The target is a DUF4258 domain-containing protein from Cyanophyceae. Its site is a largely helical surface where hydrophobic side chains lie among acidic ones, and the binder is a nanobody (VHH). All structures and binding effects described here are computed predictions, with no experimental measurement behind them.

Target sequence: MNQQPDYQVEKTALIKELSLLGIKHTPEKIVRIARQPDGKIVFLEEGNTEAGLQHILENHFDQFTDVGIEPHQIPDAVIAAVTQGRIVGYQGRKKTRLIYEVSFNSKIHYIAVTISNNGYIVGANPRTSP

Starting nanobody: EVQLVESGGGVVQPGRSLRLSCAASGFPILLFNMHWVRQAPGKGLEWIGNINVLRKTNYNPSLKSLVTISRDDSTNTLYLQMNSLRAEDTAIYYCARSLSIRSPGNISYLDSWGKGTLVTVSS

Residues are numbered sequentially along each chain, not by an antibody scheme. In the starting model, the binder's CDR1 rests L30 against target E46, L31 against target H72 and P75, and F32 against target H72. CDR2 residue L54 lies on target L57, E58 and F61. From CDR3, L99 meets target H72, I101 meets target F61, and R102 forms a salt bridge with target D66. Framework D73 sits near the like-charged target E46. Each round makes replacements in the running best, which is initially this nanobody.

Round 1, L31->F/I101->L, comes out behind the starting design in the prediction. The original leucine fits against target H72 and P75, and the isoleucine against target F61, whereas the variant cannot be placed reliably. Both replacements remain hydrophobic, which suggests that size or shape matters at one or both positions.

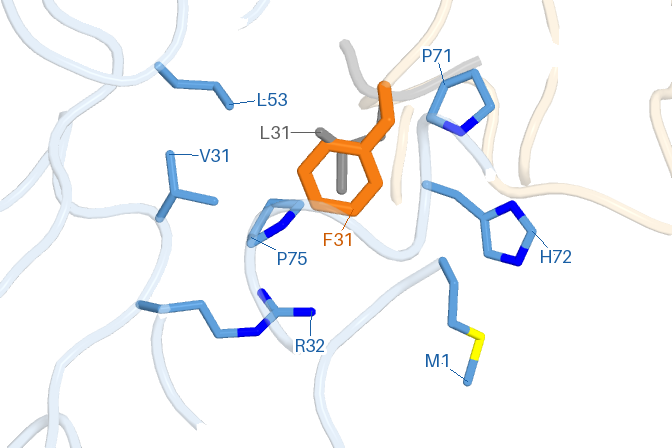
Binder L31->F with target M1, V31, R32, L53, P71, H72 and P75; in close-ups the old side chain is gray, the new one orange and the target's residues blue. The close-ups each come from a single predicted structure, whose polar contacts are dashed; the discussion ignores those that don't recur across predictions.

In round 2, F32->V/L99->Y/S100->R is predicted to impair binding. Binder F32 and L99 both lean on target H72, while S100 only grazes target E70. An arginine could in principle pair with that glutamate, but no dependable binding mode emerges. Changing both neighbours of the histidine at once may disturb the fit around it.

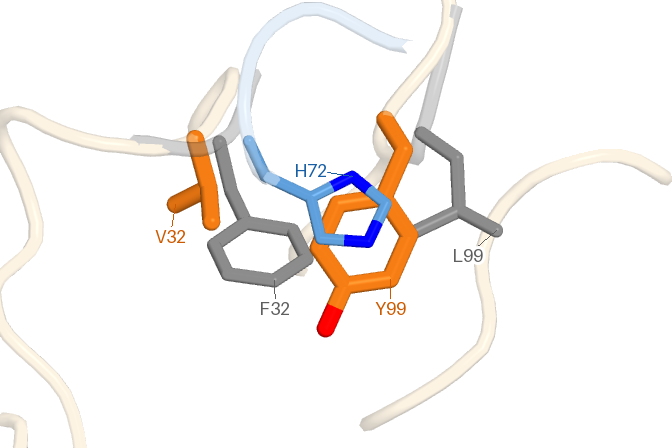
Binder L99->Y and F32->V beside target H72.

Round 3 tries F32->L/L99->Y, and the prediction again puts it behind the starting design. The same contacts with target H72 are at stake, and the variant's placement is uncertain. Leucine retains more bulk than valine but also lacks a flat ring to lay against histidine. The tyrosine, shared with round 2, could equally be responsible.

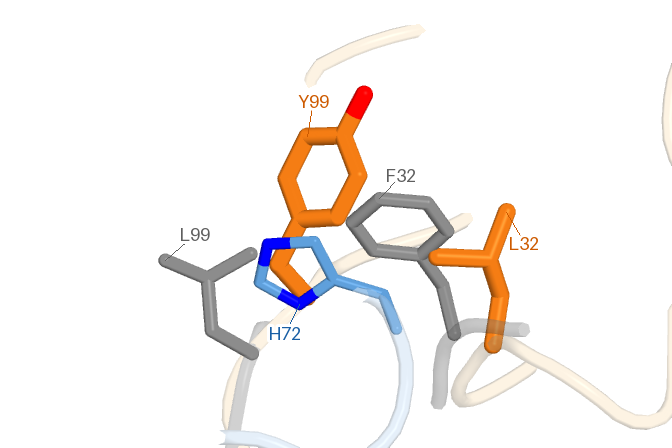
Binder L99->Y and F32->L beside target H72.

Round 4, F32->W/N33->S/I101->S, comes out ahead in the prediction and becomes the running best. Binder W32 keeps an aromatic face on target H72, and position 33 has no persistent contact before or after. Position 101 exchanges packing on target F61 for a hydrogen bond to target E70, whose carboxylate suits a serine hydroxyl. Binder S100 also settles against target P71, while L99 loosens from target H72. The new hydrogen bond plausibly helps, although the replacements cannot be credited separately.

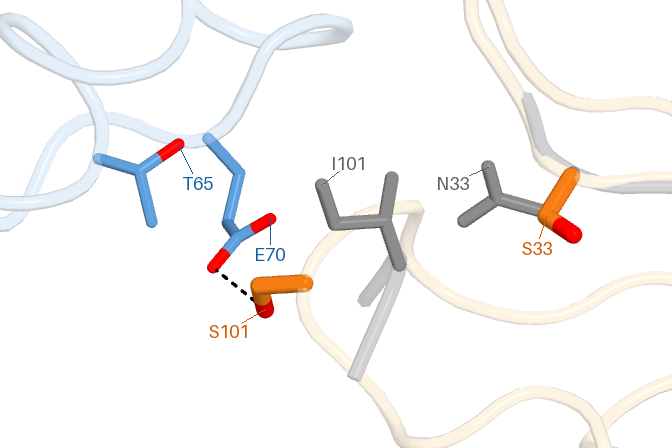
Binder I101->S and N33->S with target T65 and E70, the old binder laid onto the new pose.

For round 5, L31->Q/S100->W, the prediction is impaired binding. The running best holds binder L31 on target H72 and P75 and binder S100 on target P71, but the variant finds no trustworthy arrangement. Glutamine brings a polar amide to a largely nonpolar contact, and tryptophan needs far more room than serine. Either could be the cause.

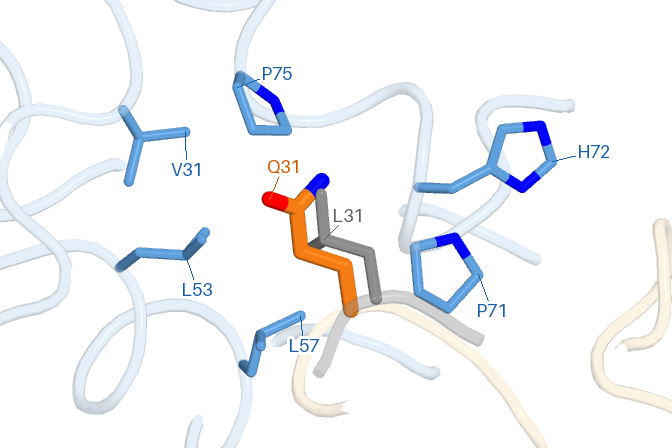
Binder L31->Q among target V31, L53, L57, P71, H72 and P75.

Round 6 alters consecutive CDR3 residues with L99->H/S100->M/S101->R and falls behind in the prediction. It removes the serine lying against target P71 and the hydroxyl that bonds to target E70. The new contacts cannot be assigned with confidence, so nothing indicates that arginine takes over the interaction with the glutamate, despite its complementary charge.

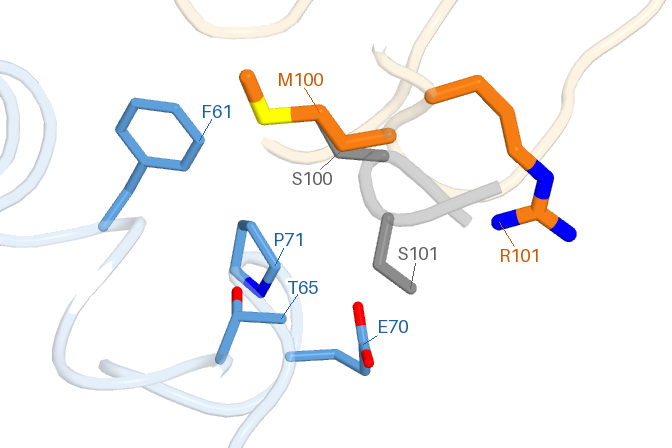
Binder S100->M and S101->R with target F61, T65, E70 and P71.

Round 7, F27->H/L30->F, leaves predicted binding about the same and is not carried forward. In CDR1, position 27 gives up a marginal contact with target Q3, and position 30 moves from target E46 to target L53 and L57, natural partners for a phenyl ring. Binder L31 gains target P71, V53 gains target F61, and S100 adds a backbone hydrogen bond to target E70. These added contacts do not explain the level outcome.

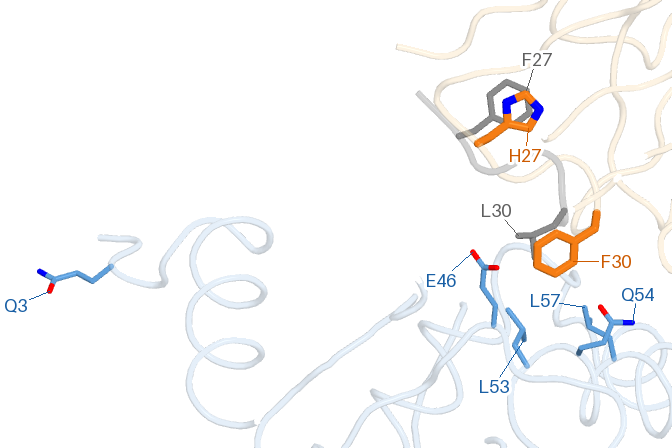
Binder L30->F and F27->H with target Q3, E46, L53, Q54 and L57.

With L31->F/W32->L, round 8 comes out far behind in the prediction. Both original residues press on target H72, the leucine also reaching target P75, and no reliable complex is obtained without them. The pair still consists of an aromatic and an aliphatic side chain, but in reverse order, so the location of each shape seems to matter more than overall hydrophobicity.

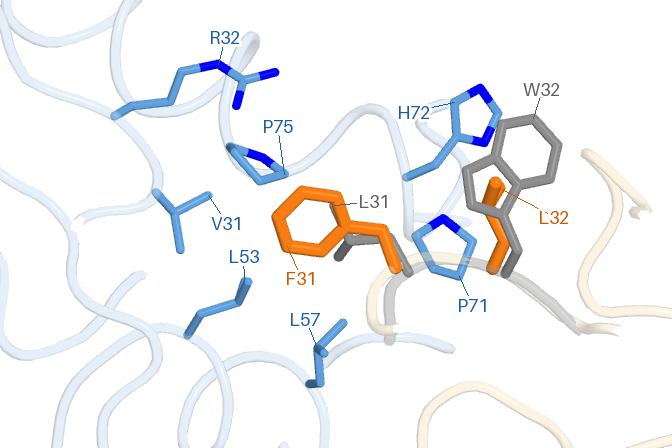
Binder L31->F and W32->L with target V31, R32, L53, L57, P71, H72 and P75.

Round 9, L31->D/V53->Y, is predicted to impair binding severely. Beforehand, binder L31 covers target H72 and P75, and CDR2 residue V53 sits against target P71; afterwards the binding mode is unresolved. Burying a carboxylate in place of leucine is probably costly, and tyrosine may be too large for the space that valine fills.

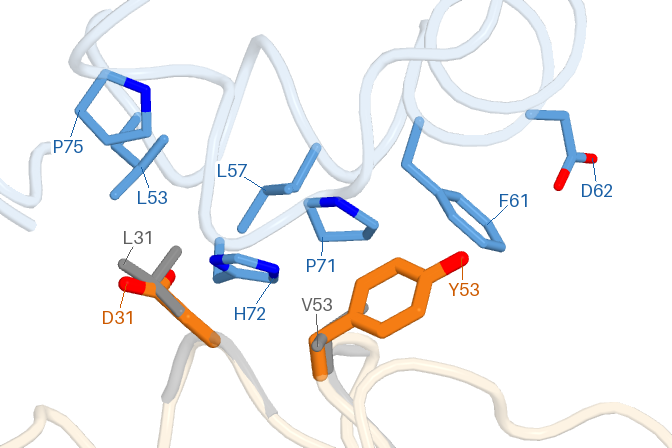
Binder L31->D and V53->Y with target L53, L57, F61, D62, P71, H72 and P75, the variant laid onto the earlier design's pose.

In round 10, W32->L/L99->N/S101->I lands far behind in the prediction. The binder loses the ring on target H72 and the hydroxyl bonded to target E70, along with a leucine that lightly touches both. The variant has no well-defined position on the target. This is consistent with W32 and S101 being useful, though the asparagine may share the blame.

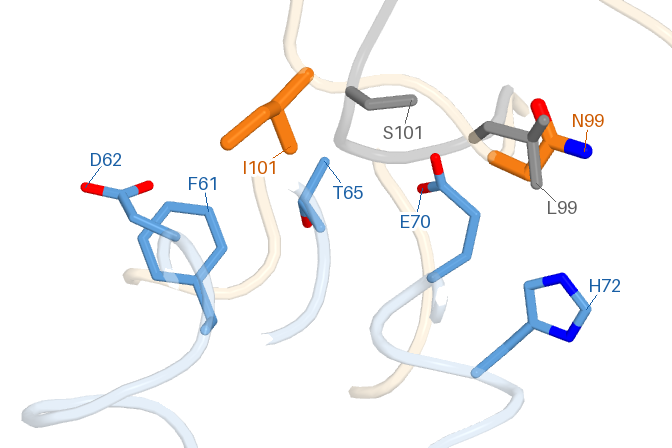
Binder S101->I and L99->N with target F61, D62, T65, E70 and H72, the variant laid onto the earlier design's pose.

Round 11 combines L31->F/W32->L/L99->N, and predicted binding is greatly impaired. Each of the replaced residues touches target H72, firmly for L31 and W32 and faintly for L99. The model again fails to settle on a placement, so adding a polar residue at binder position 99 does not rescue the pair tried in round 8.

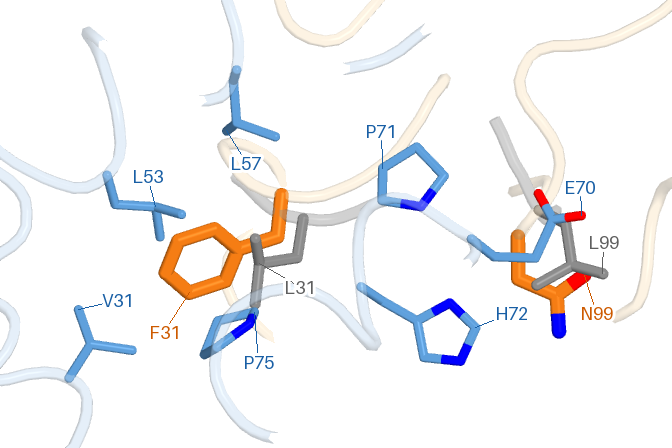
Binder L31->F and L99->N with target V31, L53, L57, E70, P71, H72 and P75.

Round 12, L99->F/S100->N, comes out roughly level in the prediction, and the round 4 design remains the running best. Binder F99 only brushes target E70 and H72, as leucine does, while position 100 trades its packing on target P71 for a light touch on E70. Binder R102 gains a salt bridge with target D62, a hydrogen bond to its backbone and packing on target T65. Meanwhile binder S101 loses its hydrogen bond to target E70, so gains and losses may cancel.

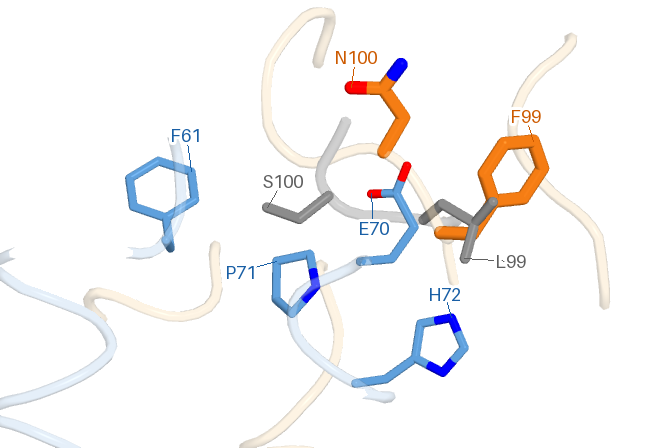
Binder L99->F and S100->N with target F61, E70, P71 and H72.

In round 13, S100->I/Y109->A is predicted to improve binding, and both replacements are carried forward. Neither new side chain does much directly: I100 skims target E70 where serine lay on target P71, and position 109 has no lasting target contact in either form. The binder shifts, however. Its L31 forms a backbone-to-backbone hydrogen bond with target H72, and its S101 adds a hydrogen bond to target T65 and a backbone hydrogen bond to target E70. The benefit therefore appears indirect, perhaps through a reseating of CDR3.

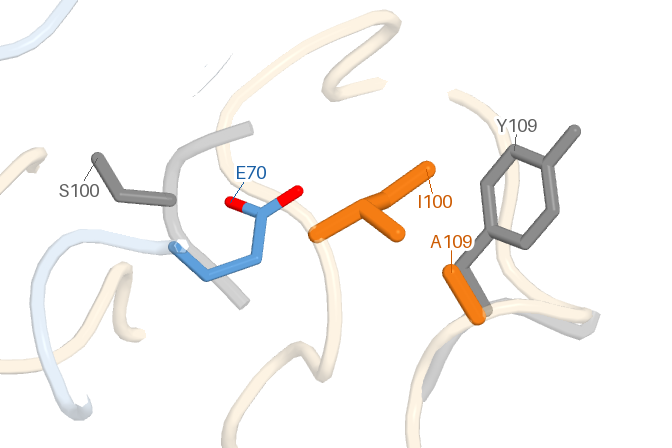
Binder S100->I and Y109->A with target E70, the old binder laid onto the new pose.

Round 14, L99->N/R102->S, falls far behind the new running best in the prediction. In that design, binder R102 forms salt bridges with target D62 and D66, bonds to the D62 backbone and lies along target T65, whereas binder L99 is peripheral to target E70 and H72. The variant cannot be confidently positioned. Serine has neither the charge nor the reach of arginine, a likely cause, although L99->N also appears in other large setbacks.

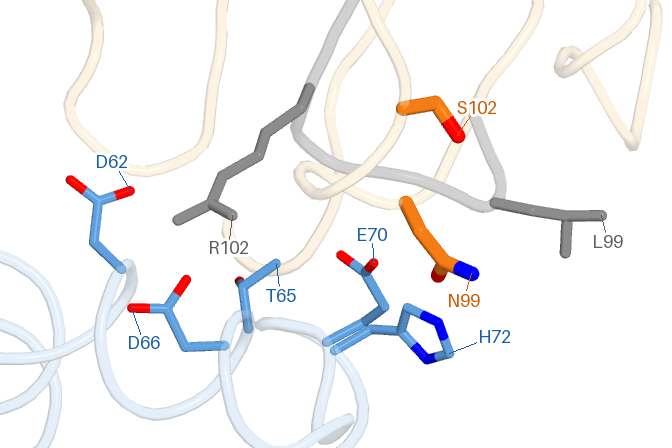
Binder R102->S and L99->N with target D62, T65, D66, E70 and H72, the variant laid onto the earlier design's pose.

Round 15, N52->R/L99->P, comes out far ahead in the prediction and becomes the running best. Binder P99 nestles against target H72 and makes a backbone hydrogen bond to it, replacing leucine's glancing contact. In CDR2, R52 just reaches target F61, where asparagine has no stable contact. Binder V53 and K56 also close onto target F61, and L31 onto target L57, while S101 loses its hydrogen bond to target T65. Proline restricts the backbone and may hold CDR3 in a favorable shape, but the closer CDR2 packing leaves room for a contribution from R52.

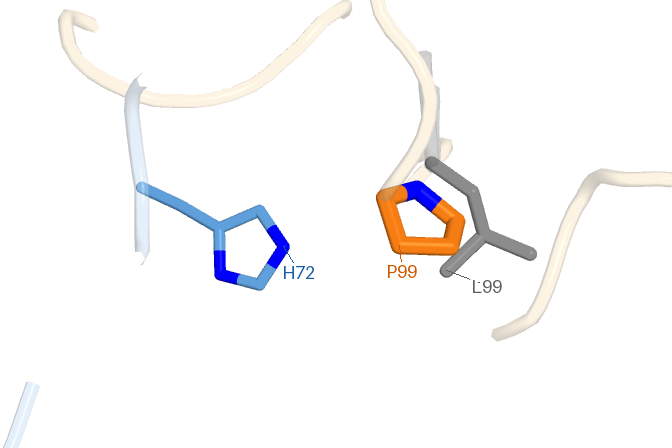
Binder L99->P beside target H72.

In round 16, P99->Y/R102->N is predicted to impair binding sharply and is set aside. Binder Y99 retains the backbone hydrogen bond to target H72 but not the packing against it. The shorter, neutral N102 makes no sustained contact, forfeiting the salt bridges with target D62 and D66 and the contact with target T65. Together with round 14, this suggests that the acidic patch needs a long, positive partner, though neither round changes R102 alone.

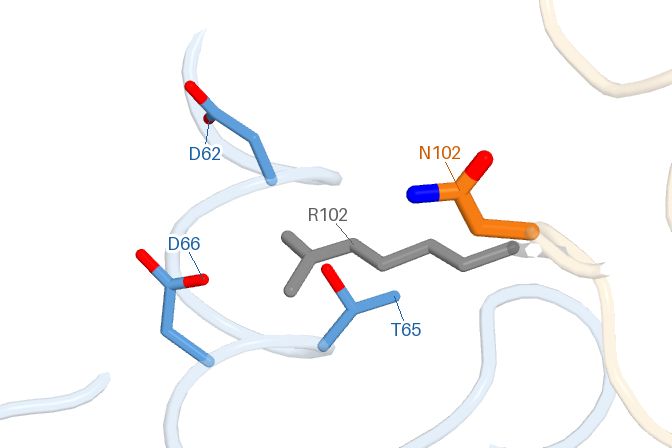
Binder R102->N with target D62, T65 and D66.

The best design overall is that of round 15, carrying F32->W/N33->S/N52->R/L99->P/S100->I/I101->S/Y109->A. It comes out far ahead of the starting nanobody in the prediction, and its interface is modelled with confidence.

Final sequence: EVQLVESGGGVVQPGRSLRLSCAASGFPILLWSMHWVRQAPGKGLEWIGNIRVLRKTNYNPSLKSLVTISRDDSTNTLYLQMNSLRAEDTAIYYCARSPISRSPGNISALDSWGKGTLVTVSS

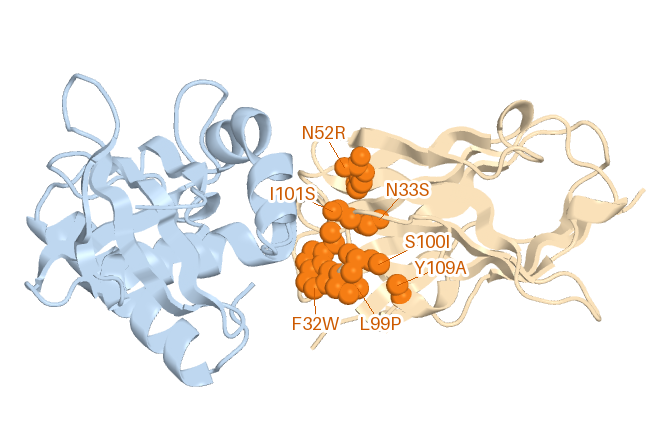
The whole final complex, with the target pale blue, the binder pale orange and the side chains that differ from the start as orange spheres.

Against this target, the predictions favor a binder that fits closely around target H72. That calls for leucine at binder position 31, which also reaches target L57 and P75, an aromatic ring at 32, with tryptophan in the best design, and proline at 99. Backbone hydrogen bonds from positions 31 and 99 reinforce this packing. Alongside, the aliphatic binder residues V53 and L54 cover target L57 and F61, with K56 adding to the contact on F61. The target's acidic residues are best met by a small hydrogen-bonding serine at binder position 101, for target E70, and by arginine at 102, for target D62 and D66. Binder S33, R52, I100 and A109 accompany predicted gains but make little or no direct contact, so their individual value is uncertain.

The predictions disfavor designs with a polar, charged or aromatic residue at binder position 31, a smaller aliphatic residue at 32, tyrosine at 53, asparagine or tyrosine at 99, a bulky residue at 101, or a short neutral one at 102. Because these replacements all occur in combination, they are warnings rather than isolated effects. Extra contacts alone do not ensure a predicted gain; the favored design keeps the packing on target H72 and F61, the hydrogen bonds to target E70 and the salt bridges to the target's aspartates all at once.